# Mutations at the interface of an antibody Fv with SD3-1

A tryptophan on a β-strand, neighboured by loops and a short helix, distinguished the site studied on the *Arabidopsis thaliana* G-type lectin S-receptor-like serine/threonine-protein kinase SD3-1. All structures and binding effects described here were computed, and none was measured.

Target sequence: EIQLGSKLVVGENTLWVSNNGDFALGFFNPPGLLNRFSIGIWFNSNSIPYDQRKVVWVAGAGVVVSDNSSYFELTRNGELVLFDSLLGVPVWNSKTNRFSVSSALLRDDGNLVLLKDREEIVWQSFG

Starting Fv: VH: QVQLQESGPGLVKPSQTLSLTCSFSGFSLSTRGYYVGWIRQPSGKGLEWLAYIYYSGYTSYNPSLKSRLTISKDTSKNQVSLKITSVTAADTAVYFCARVRYDWFRGYTAMDVWGQGTLVTVSS VL: DIQMTQSTSSLSASVGDRVTITCRASQSISNYLSWYQQKPGKAVKLLIYDASNLETGVPSRFSGSGSGTDYTLTISSLQQEDFATYFCQQYDNYPLTFGQGTKLEIK

In silico complex, binder last:
């Protein structure tokens, strides 16, 4: 379960992983782009190279950030935010800052959900 | 040990198609982590990137030459080929192939191993 | 297109000298820069990637620095085998582009 204030940063190779380990969410470089990074969810198998793993969701329909200090955060206001540190602006957010989000969960079906009271889904990636 | 070696015709007449082959060993394009690309250097001039190909078949081309370039691979032979159509004297150069590092998390980084180059002269 | 400029085309130095070679990009390239060594009849050799990271097997007398648009390759104590041509290359955006080269010659 992903707590408020949790953050992923380009280049740190940290991931949010589903409970059973089958899915991961993190930054990746979309093939064909030079040093531009998206947040995506992919099937997480040790037997399949990362760039052969199917990406099942990408934040903001593939919006990118351009700097290795850029980050993806579940803010204390309950909002998922993709921030480009070079430009100094958010490039995408979930628009959930008033939904009383208590946490996020990457479910074992690959769906990223935002939860109220740790149980009620108030936003989901498969929307 | 990683090695790349270019082979080509040496001499090509104007308007013809130039075909180059990069044969490599010590790594494979059957798995991730690398592109193979082509760079050229006309005599007394700087280096010019032409194209690269990823193990997946993804390709990228220098936009100034894209209409004349085709890059392809034969993974079973550890070979990458480049074709340049409608050549002119401006295509006279030493042609290099090089391995390019790619990482899913960090992206493109460097041309870490190069071939020694092969001279191609376009002359009537 | 991002232009890479090495303002010095040729540089003379003696064994033991500290040498700096500069490279300027026409726009910020966020440290997506590599340095290469080219000798006649030899394969081009990667020295530095990501502006400052020393490639495995490259002697520690080589170092890279810089940020934004201005980058430097330094050889702290020049050796006989270091006389060569040095190129920078950016990989921030397409097309991939190289500096014109700086030839390092014996003084």
């Amino acid at each position: 379960e992903i707590q408020l204030g949790s953050k992923l940063v380009v280049g740190e190779n940290t991931l949010w992983v589903s409970n059973n380990g089958d899915f991961a969410l993190g930054f990746f470089n979309p093939p064909g782009l030079l040093n531009r990074f998206s947040i995506g969810i992919w099937f997480n198998s040790n037997s399949i190279p990362y760039d052969q793993r199917k990406v099942v969701w990408v934040a903001g329909a593939g919006v990118v950030v351009s700097d290795n200090s850029s980050y993806f955060e579940l803010t204390r206001n309950g909002e998922l935010v993709l921030f480009d540190s070079l430009l100094g602006v958010p490039v995408w957010n979930s628009k959930t800052n008033r939904f009383s989000v208590s946490s996020a969960l990457l479910r074992d079906d690959g769906n990223l959900v935002l939860l109220k009271d740790r149980e009620e889904i108030v936003w989901q990636s498969f929307g | 040990q990683v090695q790349l070696q270019e082979s080509g015709p040496g001499l090509v007449k104007p308007s013809q198609t130039l075909s180059l082959t990069c044969s490599f060993s010590g790594f494979s394009l059957s798995t991730r982590g690398y592109y193979v690309g082509w760079i050229r250097q006309p005599s007394g001039k700087g280096l010019e990137w032409l194209a690269y190909i990823y193990y997946s078949g993804y390709t990228s081309y220098n936009p100034s030459l894209k209409s004349r370039l085709t890059i392809s691979k034969d993974t079973s032979k550890n070979q990458v080929s480049l074709k340049i159509t409608s050549v002119t004297a401006a295509d006279t150069a030493v042609y290099f192939c090089a391995r390019v590092r790619y990482d899913w998390f960090r992206g493109y980084t460097a041309m870490d191993v190069w071939g020694q180059g092969t001279l191609v002269t376009v002359s009537s | 297109d991002i232009q890479m400029t090495q303002s010095t085309s040729s540089l003379s130095a003696s064994v033991g000298d500290r040498v700096t070679i500069t490279c300027r990009a026409s726009q910020s390239i966020s440290n997506y820069l590599s340095w290469y060594q080219q000798k006649p009849g030899k394969a081009v050799k990667l020295l530095i990637y990501d502006a400052s990271n020393l490639e495995t097997g490259v002697p520690s007398r080589f170092s890279g620095s810089g940020s934004g648009t201005d980058y430097t390759l330094t050889i702290s104590s020049l050796q006989q085998e270091d006389f060569a041509t040095y190129f920078c290359q950016q990989y921030d955006n397409y097309p991939l582009t190289f500096g014109q080269g700086t030839k390092l010659e014996i003084k």

Binder residues are marked HC (heavy chain) or LC (light chain) and numbered sequentially along each chain. In the starting model, CDR-H3 met that tryptophan, target W42, while CDR-H2 reached target D51 and Q52 on the helix. The light chain lay against target loop residues L34 to R36.

## Step 1: HC Y52H, W104F and F105W

The first step combined HC Y52H, W104F and F105W. HC Y52 had no steady target contact, whereas HC W104 nestled among target F28, W42, Y50, D51 and V55, and HC F105 touched target N13, L15, W42 and Y50.

Predicted affinity decreased, so the starting Fv remained the working design. HC F104 kept the backbone hydrogen bond to target N29 but lost D51 and V55, and HC W105 lost target W42. The exchanged rings probably fitted less well, although no mutation was isolated.

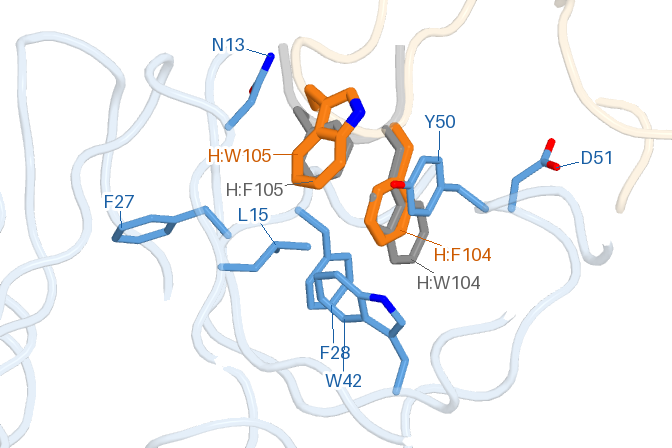
HC W104F and F105W, with old side chains in gray, new ones in orange, and target residues including F28, W42 and Y50 in blue. Each close-up shows one of several predicted models, with close polar atoms joined by dashes; the discussion ignores those that don't recur across predictions.

## Step 2: HC R32T, Y58I and R106Q

HC R32T, Y58I and R106Q altered each heavy-chain CDR. HC R32 had rested on target P49 and HC Y58 on target G32, while HC R106 hydrogen-bonded to the backbone of target G11.

This variant was predicted to bind better and became the working design. HC T32 kept target P49 and added a hydrogen bond to D51, HC I58 settled on target P31, and HC Q106 made only glancing contact. HC Y35 and Y54 also engaged target G32 and P31, respectively. A closer fit to that loop may have helped, but the credit belonged to the group.

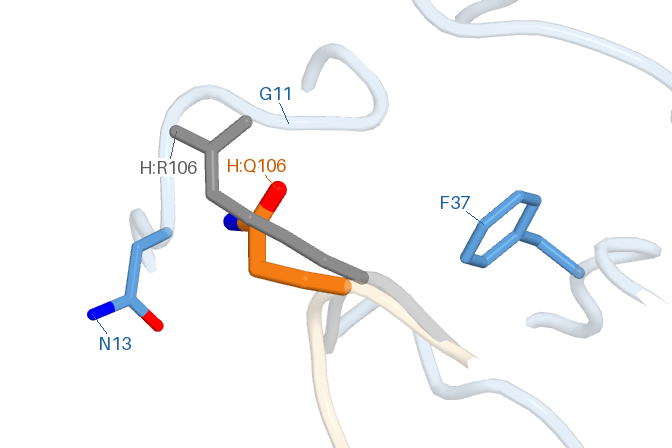
HC R106Q beside target G11, N13 and F37.

## Step 3: HC Y35I

HC Y35I replaced the CDR-H1 tyrosine that hydrogen-bonded to the backbone of target G32.

Predicted affinity was essentially unchanged, and the tyrosine stayed. Isoleucine made no steady target contact, but HC Q106 gained a hydrogen bond to target N13, and HC Y108 one to the backbone of target L33. These may have offset the loss.

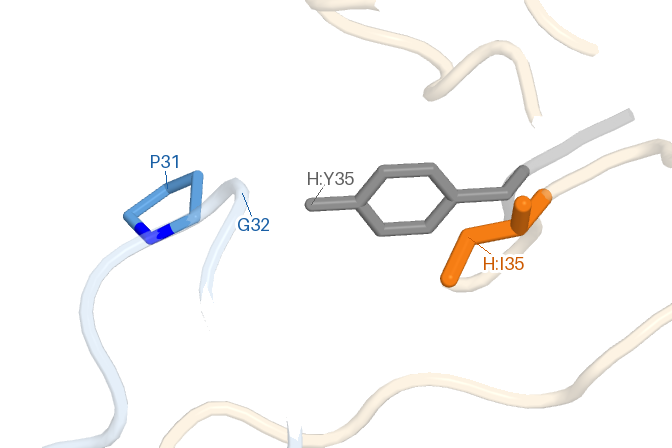
HC Y35I with target P31 and G32.

## Step 4: HC F105S

HC F105S removed the CDR-H3 ring that lay against target N13, W42 and Y50.

The mutant was predicted to bind far worse and was discarded. Serine only grazed target N13 and F37, the Fv shifted on the target, and HC T32 and Y54 lost their hydrogen bonds to target D51. A small polar side chain presumably could not cover the aromatic patch that helped seat the binder.

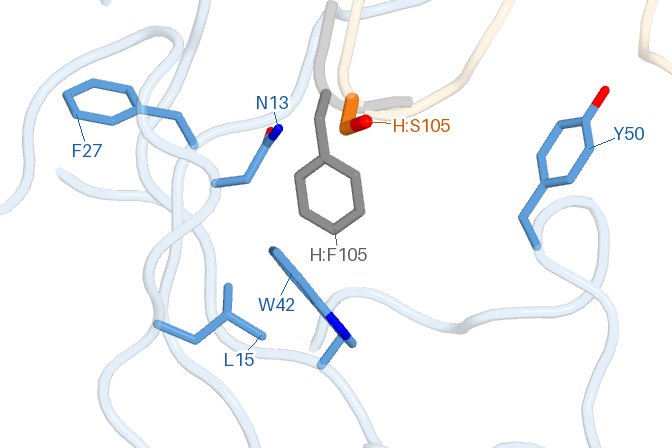
HC F105S with target N13, L15, F27, W42 and Y50.

## Step 5: HC Y52H

HC Y52H was next made alone, at a CDR-H2 position without steady target contact.

Predicted affinity increased, and the mutation entered the working design. Histidine likewise stayed clear of the target, and LC Y91 lost its backbone hydrogen bond to target N35, so the contacts did not explain the gain. The result did suggest that the CDR-H3 mutations had caused the decrease in step 1.

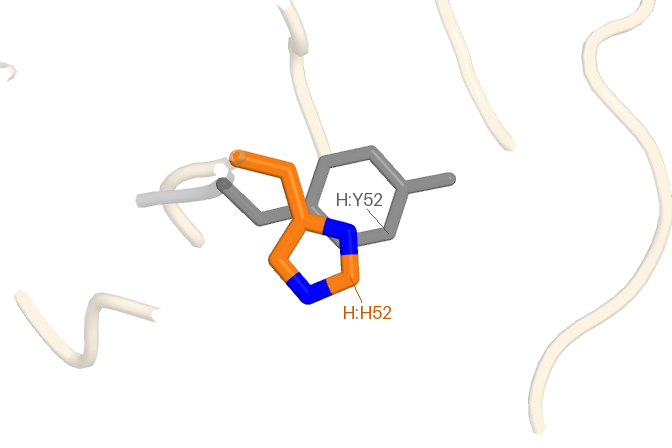
HC Y52H, with no target residue near enough to be drawn.

## Step 6: HC G107T

HC G107T added a side chain to a CDR-H3 glycine that had only brushed target N29, N35 and F37.

A large decrease in predicted affinity followed, and glycine was retained. Threonine hydrogen-bonded to the backbone of target N35, but HC Y108 and LC L96 lost target L34, which HC T109 now touched instead. HC T32 also lost its bond to target D51. The loop probably needed the small size or backbone freedom of glycine.

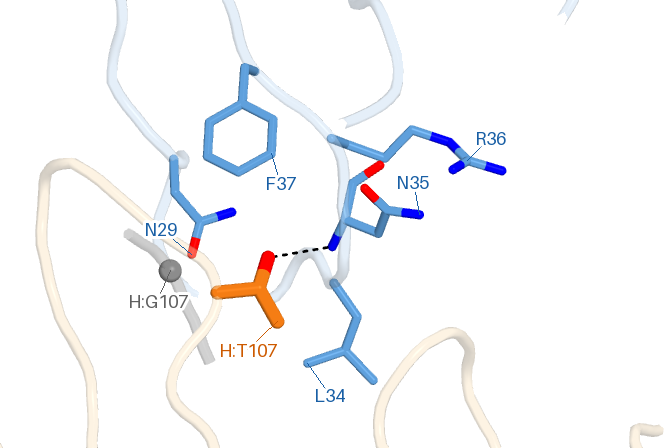
HC G107T among target N29, L34, N35, R36 and F37.

## Step 7: HC T32S and LC Y94W

HC T32S was paired with LC Y94W in CDR-L3. The threonine had touched target P49 and hydrogen-bonded to D51; the tyrosine had bonded to the backbone of target G32 and leaned on L34.

The pair was predicted to bind about as well as the working design and was not adopted. Serine kept the bond to target D51, and tryptophan reproduced the tyrosine's contacts. Each apparently preserved the relevant chemistry, a small hydroxyl group or an aromatic hydrogen-bond donor.

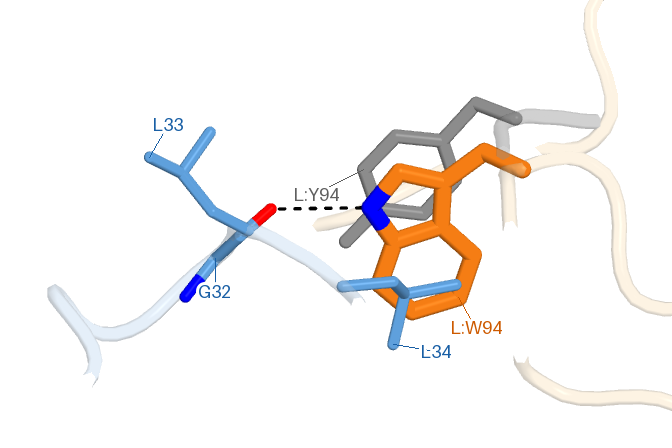
LC Y94W beside target G32, L33 and L34.

## Step 8: HC S60N

HC S60N lengthened a CDR-H2 side chain that scarcely reached target G32.

With predicted affinity about level, the mutation was set aside. Asparagine lay against target G32 and hydrogen-bonded to its backbone. The CDR-H1 backbone gained bonds to target D51 and Q52, but HC T32, Y54 and Y55 gave up contacts around the same helix, so gains and losses may have cancelled.

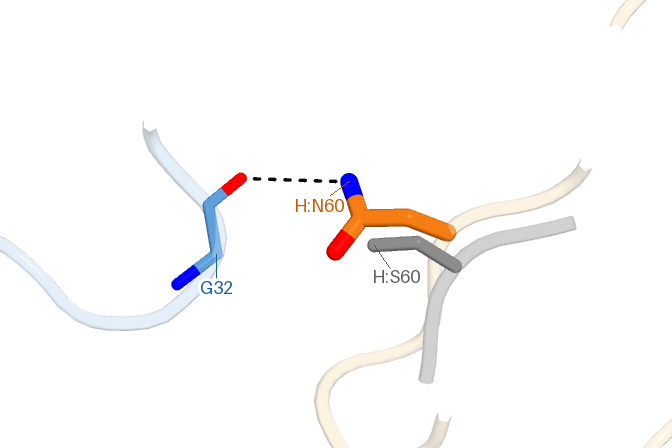
HC S60N next to target G32.

## Step 9: HC S30T, HC Q106R and LC D92N

This step joined HC S30T, HC Q106R and LC D92N. HC S30 had no steady contact, HC Q106 hydrogen-bonded to target N13 and the G11 backbone, and LC D92 held target R36 through a salt bridge and a backbone hydrogen bond.

No clear change in predicted affinity resulted, and the working design stood. HC T30 skimmed target Q52, HC R106 formed a salt bridge with target D67, and LC N92 bonded to target N35. Trading one charge pair for another plausibly left little net effect.

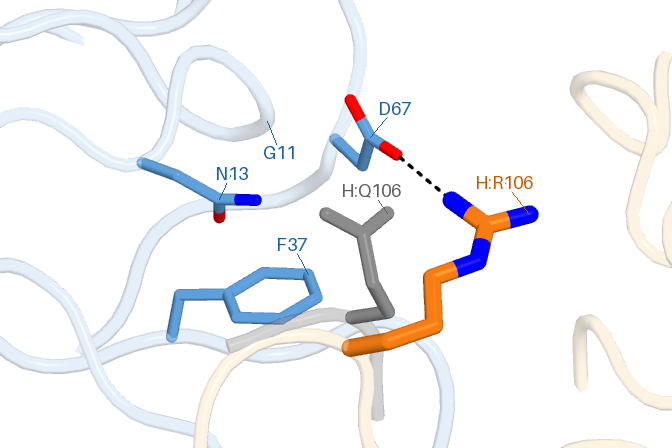
HC Q106R with target G11, N13, F37 and D67.

## Step 10: HC L29F, S60N and Q106R

HC L29F, at a CDR-H1 position lacking steady target contact, was combined with HC S60N and Q106R. The serine had been just within reach of target G32, and the glutamine had bonded to target G11 and N13.

The combination was predicted to bind better and was carried forward. HC N60 bonded to the backbone of target G32, HC R106 paired with target D67, and the backbones of HC T31 and G33 bonded to target Q52 and D51, respectively. HC F29 made no steady contact. It may have reshaped its loop, or the mutations may have helped only together; their effects were not separated.

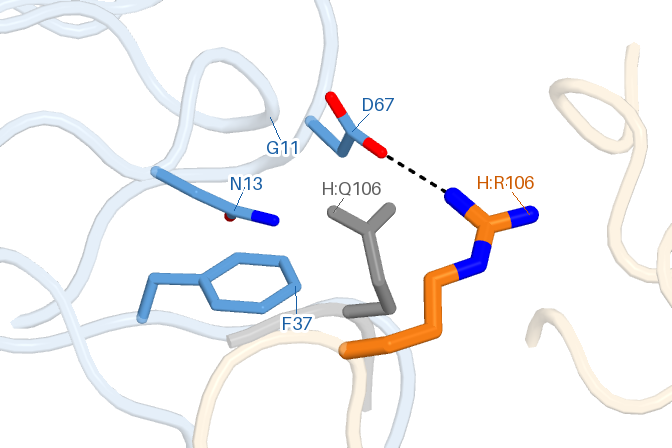
HC Q106R shown against target G11, N13, F37 and D67.

## Step 11: HC Y108S

HC Y108S took away the CDR-H3 ring that rested on target L34.

Predicted affinity decreased, and the tyrosine was kept. Serine made only marginal contact with target N29 and L34, and HC Y35 lost its hold on target G32. The leucine probably needed a broader nonpolar partner than serine could offer.

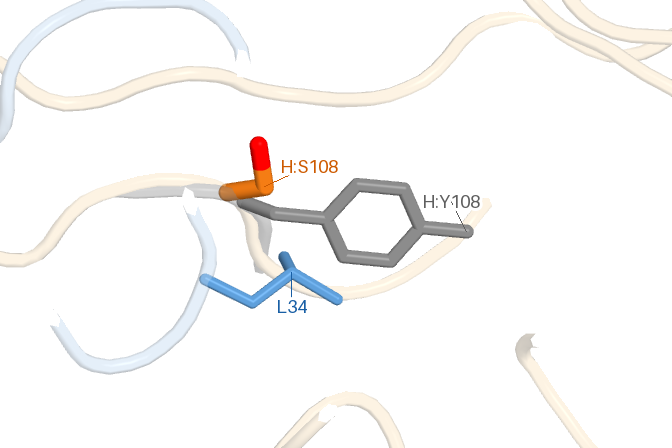
HC Y108S beside target L34.

## Step 12: HC T32S, HC V100I and LC D92N

HC T32S, HC V100I and LC D92N were made together. By then HC T32 only brushed target D51 and Q52, HC V100 in CDR-H3 had no steady contact, and LC D92 hydrogen-bonded to target N35.

The variant was predicted to bind similarly and was not retained. HC S32 and I100 remained as peripheral as their predecessors, and LC N92 kept the bond to target N35. That bond apparently did not require a negative charge.

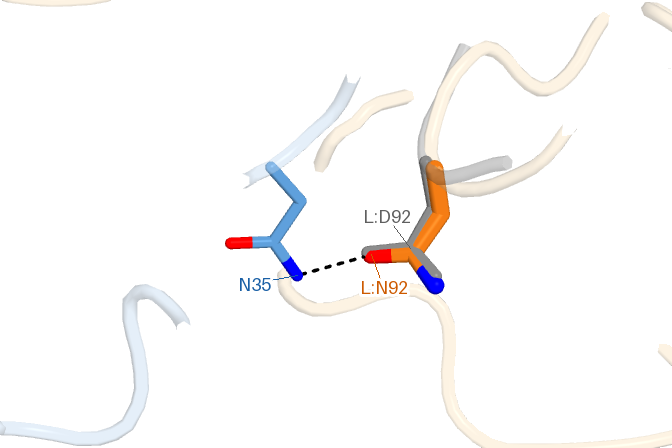
LC D92N with target N35.

## Step 13: HC I58Q and LC Y32R

HC I58Q accompanied LC Y32R in CDR-L1. The isoleucine had sat on target P31, while the tyrosine lay against target N35 and D67 and hydrogen-bonded to the latter.

This pair was predicted to bind worse and was dropped. Glutamine still touched target P31 and bonded to its backbone; arginine bonded to target N35 but lost D67, despite their opposite charges. CDR-H1 also lost bonds to target G32, D51 and Q52. Flexible polar side chains may have fitted less snugly, though neither mutation could be blamed alone.

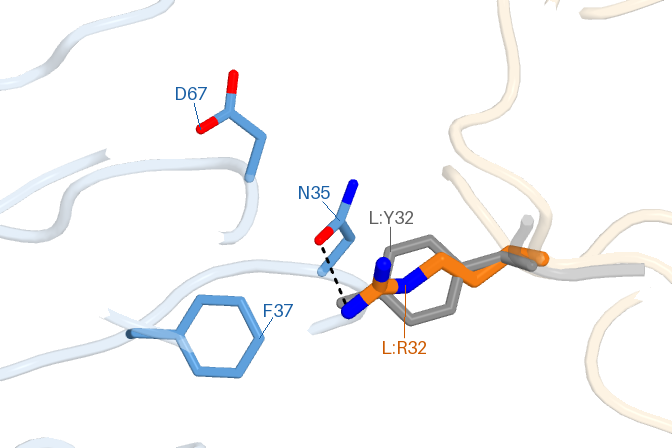
LC Y32R with target N35, F37 and D67.

## Step 14: HC T32S, HC T109E and LC D92N

HC T32S and LC D92N were tried with HC T109E in CDR-H3. HC T32 lay at the edge of target D51 and Q52, LC D92 bonded to target N35, and HC T109 had no steady contact.

Predicted affinity hardly moved, leaving the working design unaltered. HC S32 and LC N92 repeated the earlier contacts, and HC E109 found no stable target partner, which probably explained the tolerance of its charge.

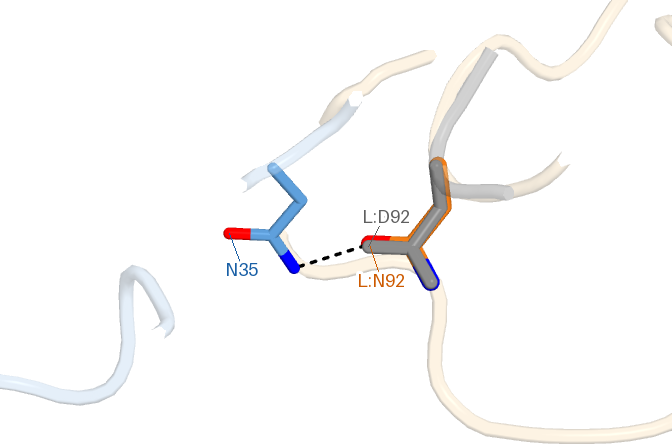
LC D92N next to target N35.

## The resulting design and the preferences of the site

The best design was that of step 10, which was predicted to bind far better than the starting Fv. It carried HC L29F, R32T, Y52H, Y58I and S60N, with HC R106 restored.

Final Fv: VH: QVQLQESGPGLVKPSQTLSLTCSFSGFSFSTTGYYVGWIRQPSGKGLEWLAHIYYSGITNYNPSLKSRLTISKDTSKNQVSLKITSVTAADTAVYFCARVRYDWFRGYTAMDVWGQGTLVTVSS VL: DIQMTQSTSSLSASVGDRVTITCRASQSISNYLSWYQQKPGKAVKLLIYDASNLETGVPSRFSGSGSGTDYTLTISSLQQEDFATYFCQQYDNYPLTFGQGTKLEIK

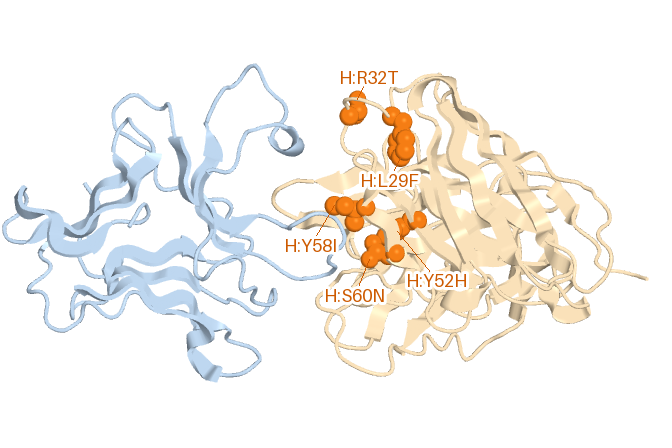
The whole final complex, with the target in pale blue, the binder in pale orange, and side chains that differ from the start as orange spheres.

The predictions favored an aromatic CDR-H3, with HC W104 and F105 over target W42 and Y50, HC Y108 on target L34, and glycine at HC 107. Around this core, the favored design placed nonpolar HC I58 on target P31 and offered hydrogen bonds from HC Y35, HC N60 and LC Y94 to the backbone of target G32, although neither heavy-chain bond mattered much alone. HC Y54 and Y55 bonded to target D51, while HC R106 and LC Y32 met target D67. Histidine was preferred to tyrosine at HC 52 without any steady target contact.

Serine at HC 32, asparagine at LC 92 and tryptophan at LC 94 appeared tolerated. The predictions most strongly disfavored serine at HC 105 and threonine at HC 107. They also weighed against serine at HC 108, the exchange of rings at HC 104 and 105, and the joint introduction of flexible polar residues at HC 58 and LC 32. Overall, they favored preserving nonpolar packing over adding hydrogen bonds at its expense.